Substitutions in a minibinder against a GNAT family N-acetyltransferase

The target was a GNAT family N-acetyltransferase from an Actinomycetes bacterium.

Target sequence: MNPHTEIVDLSPGDFVSARWEIAEVYRRAFAEQQYPHPEREVVRFRNVLSHHAERSGFRCKVARDERGVLGVAYGYTGTGGQWWHDVVAAALPSEEAEQWLGDCFELVELHLMPEAQGLGVGGQLHDELLASLPHSTAALSTLDAETRALHLYKKRGWVPLLTNFEFPGGAKPFLIMGLELRPGIPPPDPGATRPAALSGE

Starting binder sequence: SLYNFEDFEDDSPESFFSLLYEVLMNTDDFESIEQLINYVNEGVVVFLDKLEKKGKKTKFSEEELEKLDSIQDKAVARLKAR

Predicted structure:
Amino acid sequence: MNPHTEIVDLSPGDFVSARWEIAEVYRRAFAEQQYPHPEREVVRFRNVLSHHAERSGFRCKVARDERGVLGVAYGYTGTGGQWWHDVVAAALPSEEAEQWLGDCFELVELHLMPEAQGLGVGGQLHDELLASLPHSTAALSTLDAETRALHLYKKRGWVPLLTNFEFPGGAKPFLIMGLELRPGIPPPDPGATRPAALSGE
Amino acid sequence: SLYNFEDFEDDSPESFFSLLYEVLMNTDDFESIEQLINYVNEGVVVFLDKLEKKGKKTKFSEEELEKLDSIQDKAVARLKAR
């Protein structure tokens, strides 16, 4: 990471005040790709930011340097009544929906300026966004293709919950992924009923 | 009922924003902020898709995006004040 690049929190108010810069990161994250976002998608992204900032559990990290915001990651607590939550919960078996979405932080957006990609900034944004969250799990959707984003999520231990998933009204395939934020203690093996030896105690 | 954006035929962003403002400030039909934002997004999508089909520029300027922000923010504030 550039030694002048820092990761900082944005409060909901500062996030809304910076929506111009945040939308530019989104626009530019795909500008050099074969299929850049059409303006309607950039405007759609921009238009929901103030609403998302009001959601319970909202948290945002930005990467910035002397040029401005180079990257953004944000999310919030997923709950019933939210479109993404309800669509995904309905597509999972009831037990898995409760396991992965019942106490869940949704990683909603993670984007980098092209000049910030490949420098570890995305991983740092991801790790700082998810640090110390009180939730049992995190969840996200990402394009079901070999992307830089998918590579990052696999390296961080995210697991697929649904593959080749098409959202209502969309045609592109997505992965729905989950991450345990507070892994439980593994069950004892079948021989764990033997008396424990007092060693080093 | 809410204005159907398919009926809007002007190619001018200024005319579209004026329509959007009038619709949003003169209705009480929204039950939630999410419903209001989805309606705004529908209007933008329909407007820009019509421009694209005519081969016209589909990128809003910074000033146009700021005006759209202002319109949506005012509509949200009005909804919250109910």
């Amino acid at each position: 990471m550039n030694p002048h690049t820092e990761i900082v929190d944005l409060s909901p108010g500062d996030f809304v005040s910076a929506r111009w810069e945040i939308a530019e990161v989104y626009r530019r994250a795909f500008a050099e790709q074969q299929y850049p976002h059409p303006e309607r998608e950039v405007v759609r992204f921009r238009n929901v930011l103030s609403h998302h900032a009001e959601r319970s559990g909202f948290r945002c990290k930005v990467a910035r340097d002397e040029r401005g915001v180079l990257g953004v990651a944000y999310g919030y607590t997923g709950t019933g009544g939210q479109w993404w939550h309800d669509v995904v919960a309905a597509a999972l078996p009831s037990e898995e929906a409760e396991q992965w979405l019942g106490d869940c932080f949704e990683l909603v957006e993670l984007h980098l300026m092209p000049e910030a990609q490949g420098l570890g900034v995305g991983g740092q944004l991801h790790d700082e966004l998810l640090a110390s969250l009180p939730h049992s799990t995190a969840a996200l959707s990402t394009l079901d293709a070999e992307t830089r984003a998918l590579h990052l999520y696999k390296k961080r231990g995210w697991v697929p919950l649904l593959t080749n998933f098409e959202f209502p009204g969309g045609a592109k395939p997505f992965l729905i992924m989950g991450l345990e934020l507070r892994p439980g203690i593994p069950p004892p093996d079948p021989g764990a009923t033997r008396p424990a030896a007092l060693s080093g105690e | 009922s809410l204005y159907n954006f398919e009926d809007f035929e002007d190619d001018s962003p200024e005319s579209f924003f004026s329509l959007l403002y009038e619709v949003l400030m003169n209705t009480d039909d929204f039950e939630s902020i999410e419903q209001l934002i989805n309606y705004v997004n529908e209007g933008v999508v329909v407007f820009l898709d019509k421009l694209e089909k005519k081969g016209k520029k589909t990128k809003f300027s910074e000033e146009e995006l700021e005006k759209l922000d202002s319109i949506q923010d005012k509509a949200v504030a009005r909804l919250k004040a109910r």

All structures and binding outcomes here were predicted by computer, and none was measured.

The first variant, E34K/D69Y, was far less likely to bind than the starting design, by the model. Binder E34 in helix 2 had formed a salt bridge with target R55, and binder D69 in helix 3 had formed them with target R19 and R46. The variant could not be placed reliably on the target. Both substitutions took an acid away from arginine, so either could have been responsible. The starting design remained the baseline.

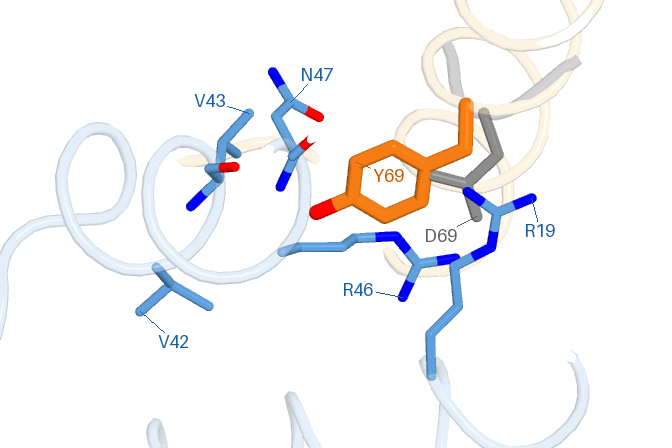
D69Y laid onto the earlier pose near target R19, R46 and N47, with the old side chain gray, the new one orange and target residues blue. These views use one predicted model apiece and draw its polar contacts as dashes; the discussion ignores those that don't recur across predictions.

With V45D/E62R, the modelled interaction got stronger. Binder V45 in helix 2 had rested against target R40, whereas the aspartate formed a salt bridge with target R44. In helix 3, R62 lay against target W20 as E62 had, and binder L65 now reached that ring too. Binder L48 and F60 lost their contacts with target E39. The new charge pair may have helped, but this comparison could not separate the substitutions. Both entered the baseline.

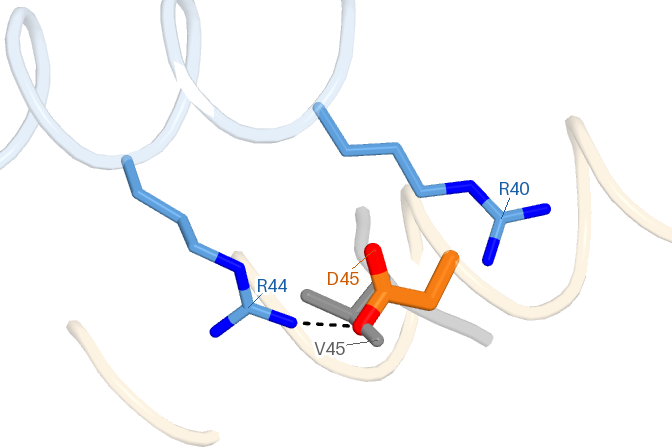
V45D beside target R40 and R44.

N41V scored far below the baseline in the model. Binder N41, in helix 2, had packed against target R44 and hydrogen-bonded to target N47. Valine touched both residues but has no polar group in its side chain, so the missing hydrogen bond was a likely cause. N41 was retained.

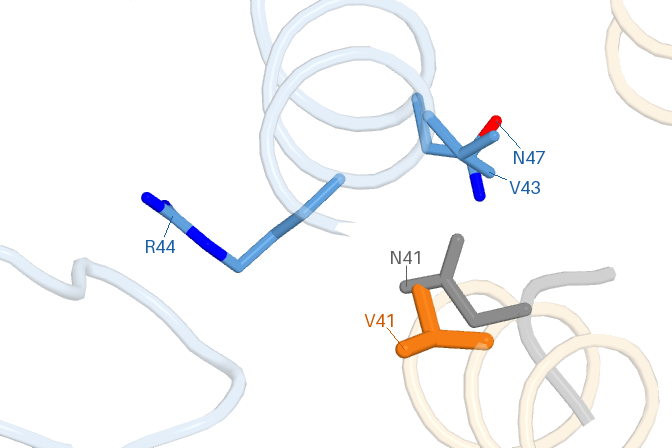
N41V with target V43, R44 and N47.

Predicted affinity rose with V76I. The valine, in binder helix 3, had no consistent contact with the target, and the longer isoleucine only grazed target S50. So faint a contact did little to explain the gain, although isoleucine may also suit a helix somewhat better than valine. I76 was carried forward.

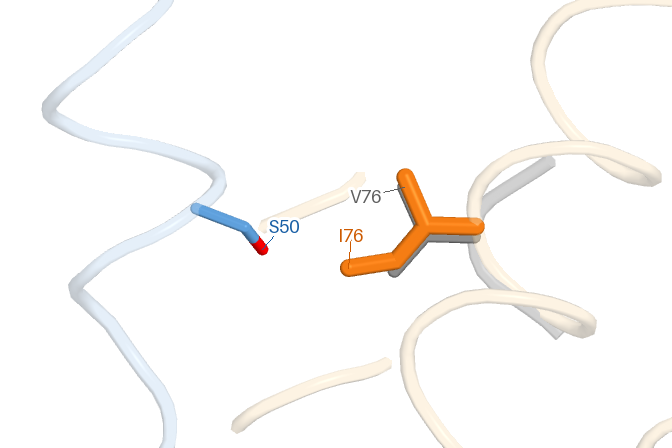
V76I next to target S50.

R62E, which restored the original glutamate, made the modelled interaction much weaker. Either side chain packed against target W20, but with glutamate, binder L65 lost touch with the ring. Arginine can stack its positive guanidinium group on tryptophan, which might explain the preference, though the contacts did not establish this. The reversal suggested that E62R had contributed to the earlier gain, and R62 stayed.

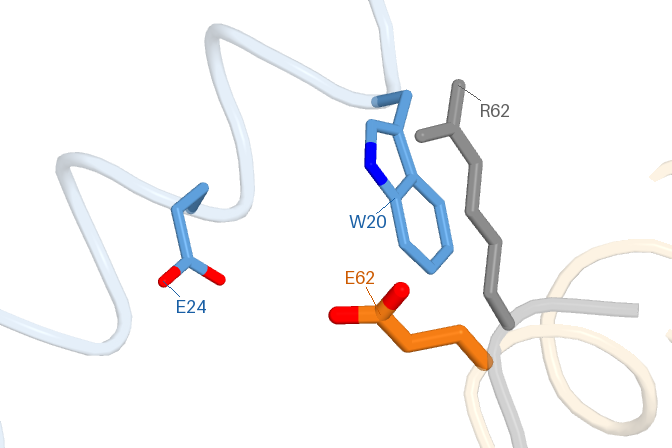
R62E with target W20 and E24.

For E52D/E66F, predicted affinity fell sharply. Binder E52 in helix 2 had made a salt bridge with target R40, while binder E66 in helix 3 had only brushed target W20 and R46. No dependable binding pose emerged. The shorter aspartate may have failed to reach the arginine, or the phenylalanine may have been too bulky for the edge of the interface. Neither was adopted.

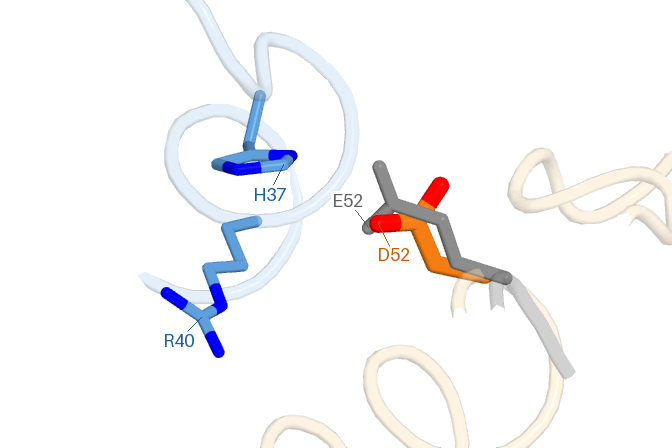
E52D near target H37 and R40.

K80I left the binder far less likely to bind, by the model. Binder K80, near the end of helix 3, had formed a salt bridge with target E54, and with isoleucine there the model found no convincing arrangement of the complex. Since this was the only substitution, the result suggested that a long, positive side chain opposite E54 mattered. The baseline kept its lysine.

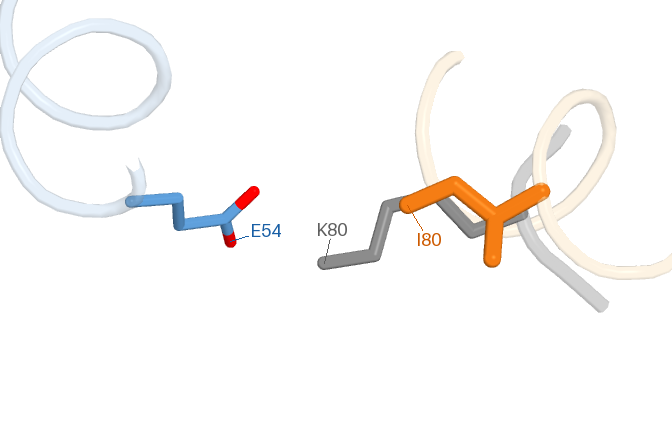
K80I opposite target E54.

E52K/D73N scored far below the baseline and gave no trustworthy predicted pose. Binder E52 had been paired with target R40, and binder D73 in helix 3 had made a salt bridge with target R19 and a hydrogen bond with target S50. Lysine would bring a like charge toward R40, while asparagine could still hydrogen-bond but would offer R19 no countercharge. Either change could have been costly, and both were discarded.

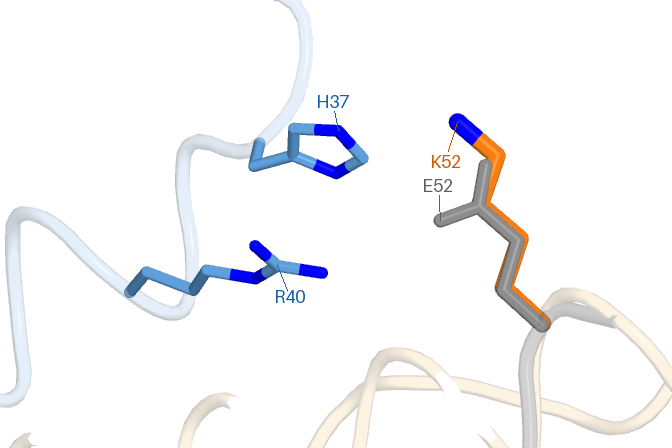
E52K laid onto the earlier pose near target H37 and R40.

The modelled interaction got much weaker with E34Y. Binder E34 had packed against and hydrogen-bonded to target H51, besides pairing with R55 in a target loop. Tyrosine lay against target W83 instead. Along helix 2, binder I37, N41 and V44 lost their packing on target H51, R44 and V43, respectively. New contacts from binder D45 and L48 to target R40, and from binder E66 to target W20, evidently did not compensate. The glutamate probably helped seat the helix, a reading that also fit E34K/D69Y, and it was retained.

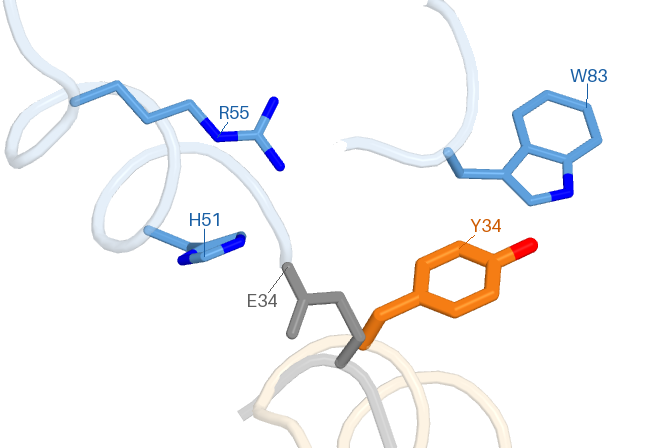
E34Y among target H51, R55 and W83.

Q72I raised predicted affinity by a large margin. Binder Q72 in helix 3 had packed on target N47 and hydrogen-bonded to both its side chain and its backbone. Isoleucine kept only the packing, while over in helix 2, binder D45 gained a salt bridge with target R40 and binder L48 settled against the same arginine. A nonpolar side chain may have fitted here at a lower cost in shedding water, although the contacts alone did not account for the size of the gain. I72 joined the baseline.

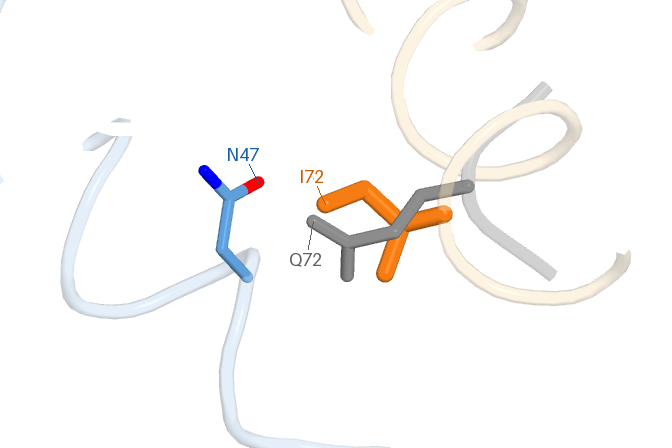
Q72I against target N47.

The model rated N41D/R62V far less likely to bind than this new baseline and could not settle on a pose for it. Binder N41 had packed on target R44 and hydrogen-bonded to target N47, and binder R62 had lain against target W20. Aspartate lacks the amide's hydrogen-bond donor, and valine lacks arginine's reach and charge. Both positions had already proved sensitive individually, so the loss could not be assigned to one. The baseline was unchanged.

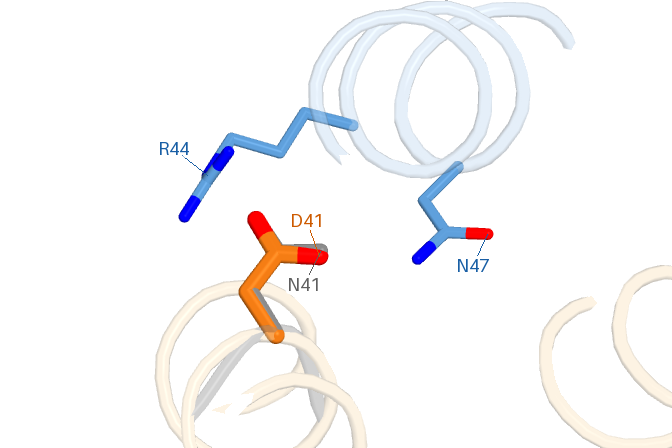
N41D laid onto the earlier pose beside target R44 and N47.

Predicted affinity dropped steeply with L65S/E66Y. In helix 3, binder L65 had packed against target W20 and R46, which its neighbour E66 touched only lightly. The variant's placement was too uncertain to read new contacts from. Serine may have offered too little surface for packing, but this was also another poor result with an aromatic ring at binder position 66. The pair was set aside.

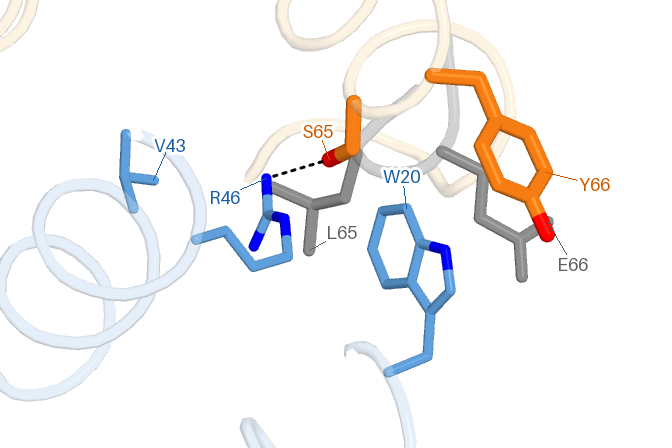
L65S/E66Y with target W20, V43 and R46.

I33V/D45A scored about level with the baseline in the model. At binder position 33 in helix 2, valine packed on target H51 as isoleucine had. A45 touched target R40 but gave up the aspartate's salt bridges with target R40 and R44. Binder E52 also lost its bridge to R40, and binder L65 left target W20, while binder L48, K59 and F60 picked up contacts with target E39. These may have offset the losses, and the acid at position 45 appeared dispensable in this setting. With no gain, the baseline stood.

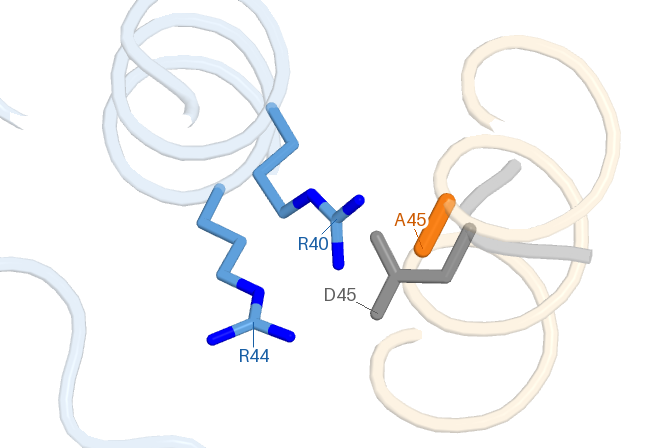
D45A beside target R40 and R44.

V44I left predicted affinity essentially unchanged. Binder V44 in helix 2 had packed against target V43. Isoleucine made only glancing contact with target V43 and N47, and binder K59, in the loop after the helix, came to rest on target E39. The site seemed to tolerate the extra carbon without benefiting from it, so V44 was kept.

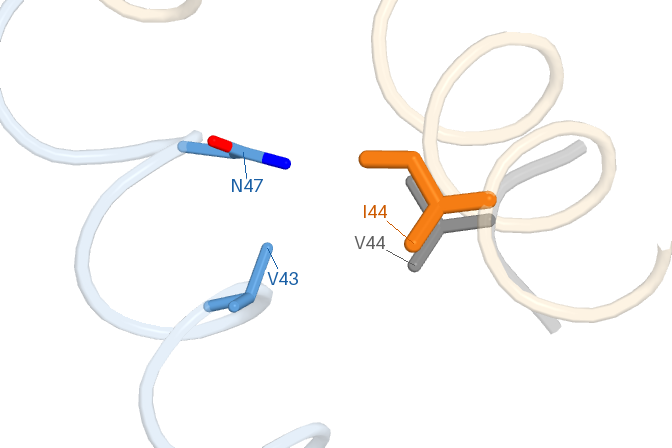
V44I near target V43 and N47.

With L65E/D69Q, the modelled interaction became far weaker. Binder E65 still packed on target W20 and R46 and added a salt bridge with R46. Binder Q69 stayed against target R19 but lost the aspartate's salt bridges with R19 and R46. Elsewhere, binder E66 gained packing on W20 and binder V44 lost it on target V43. An acid at position 65 apparently could not stand in for one at 69, though placing a charge against the tryptophan may itself have hurt. Neither substitution was kept.

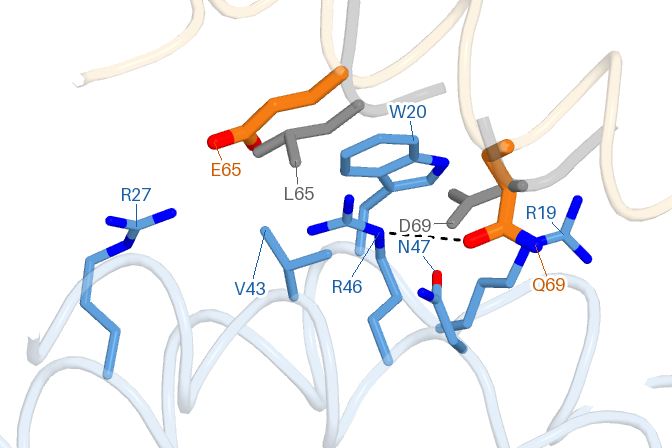
L65E/D69Q with target R19, W20 and R46 among the surrounding residues.

I33L/D45E was less likely to bind than the baseline, by the model. Binder L33 touched target E54 as well as H51, and binder E45 kept the salt bridge with target R44 but not the one with R40. Binder E34 shifted from target H51 to W83, binder V44 left target V43, and binder L48 gained a backbone hydrogen bond with R40. Because alanine had been tolerated at position 45, the lost bridge was an unlikely sole cause, and a shift in how helix 2 sat seemed more plausible. The variant was dropped.

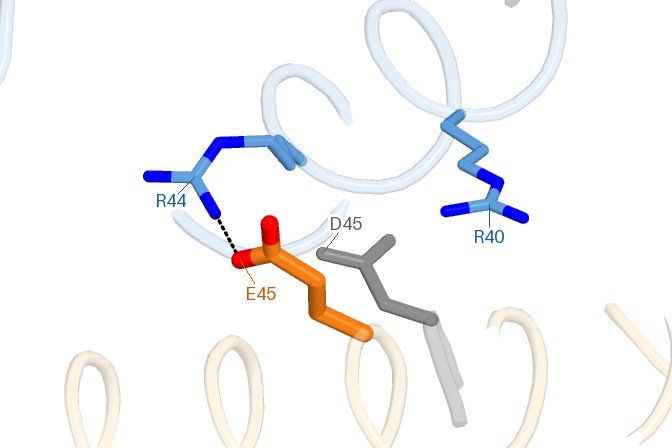
D45E beside target R40 and R44.

L65T/E66S made no clear difference to the modelled interaction. Binder T65 preserved the packing on target W20 and R46, while S66 had no regular target contact. Binder D45 and L48 lost their contacts with target R40, but L48 and K59 now touched target E39, and K59 also packed on target R27. Threonine's methyl group may have supplied enough surface at position 65, and the glutamate at 66 seemed unnecessary. The baseline was retained.

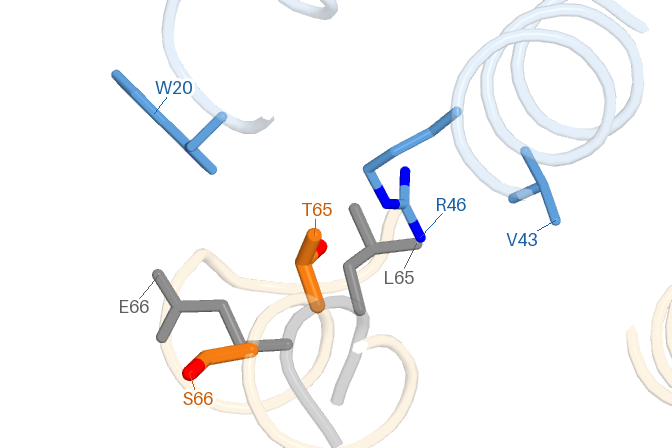
L65T/E66S with target W20, V43 and R46.

The best design overall carried V45D, E62R, Q72I and V76I, and its predicted affinity was far above that of the starting design, with a confidently modelled interface.

Final binder sequence: SLYNFEDFEDDSPESFFSLLYEVLMNTDDFESIEQLINYVNEGVDVFLDKLEKKGKKTKFSREELEKLDSIIDKAIARLKAR

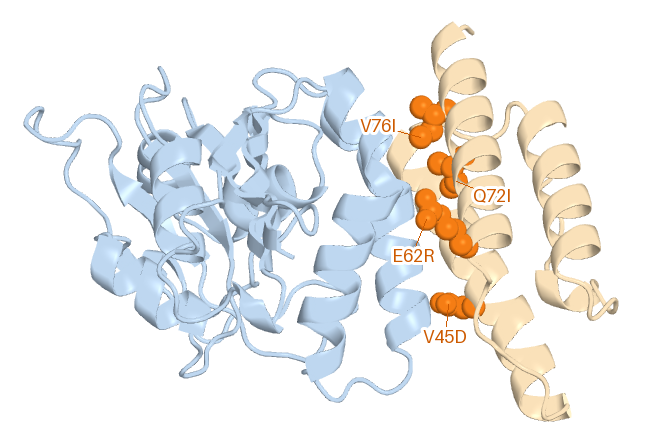
The final complex, with the target pale blue, the binder pale orange and the side chains changed from the start as orange spheres.

Against this arginine-rich, mostly helical surface, the predictions favor a binder that combines well-placed charges with compact nonpolar side chains. The clearest evidence came from single substitutions. These favor glutamate at binder position 34 for target H51 and R55, asparagine at 41 to hydrogen-bond with target N47, arginine at 62 against target W20, and lysine at 80 opposite target E54. They also favor isoleucine over glutamine at 72, against target N47, and over valine at 76, near target S50.

The predictions further support keeping binder E52 opposite target R40, D69 by target R19 and R46, and D73 by target R19, although these acids were changed only in pairs with other residues. Binder I37 and F60 supplied packing and D49 a salt bridge, but none was tested. There appears to be more freedom at binder positions 33 and 44 (valine or isoleucine), 45 (aspartate or alanine), 65 (leucine or threonine) and 66 (glutamate or serine).

The modelled results argue against neutralizing or reversing the charges at binder positions 34, 62 and 80, or removing the polar group at 41. Less certainly, they argue against disturbing the acids at 52, 69 and 73, placing serine or glutamate at 65, putting aromatic rings at 66, or combining leucine at 33 with glutamate at 45. A polar contact was not always worth keeping, since the binder's hydrogen bond to target N47 appeared important at position 41, yet those at position 72 were given up with a large predicted gain.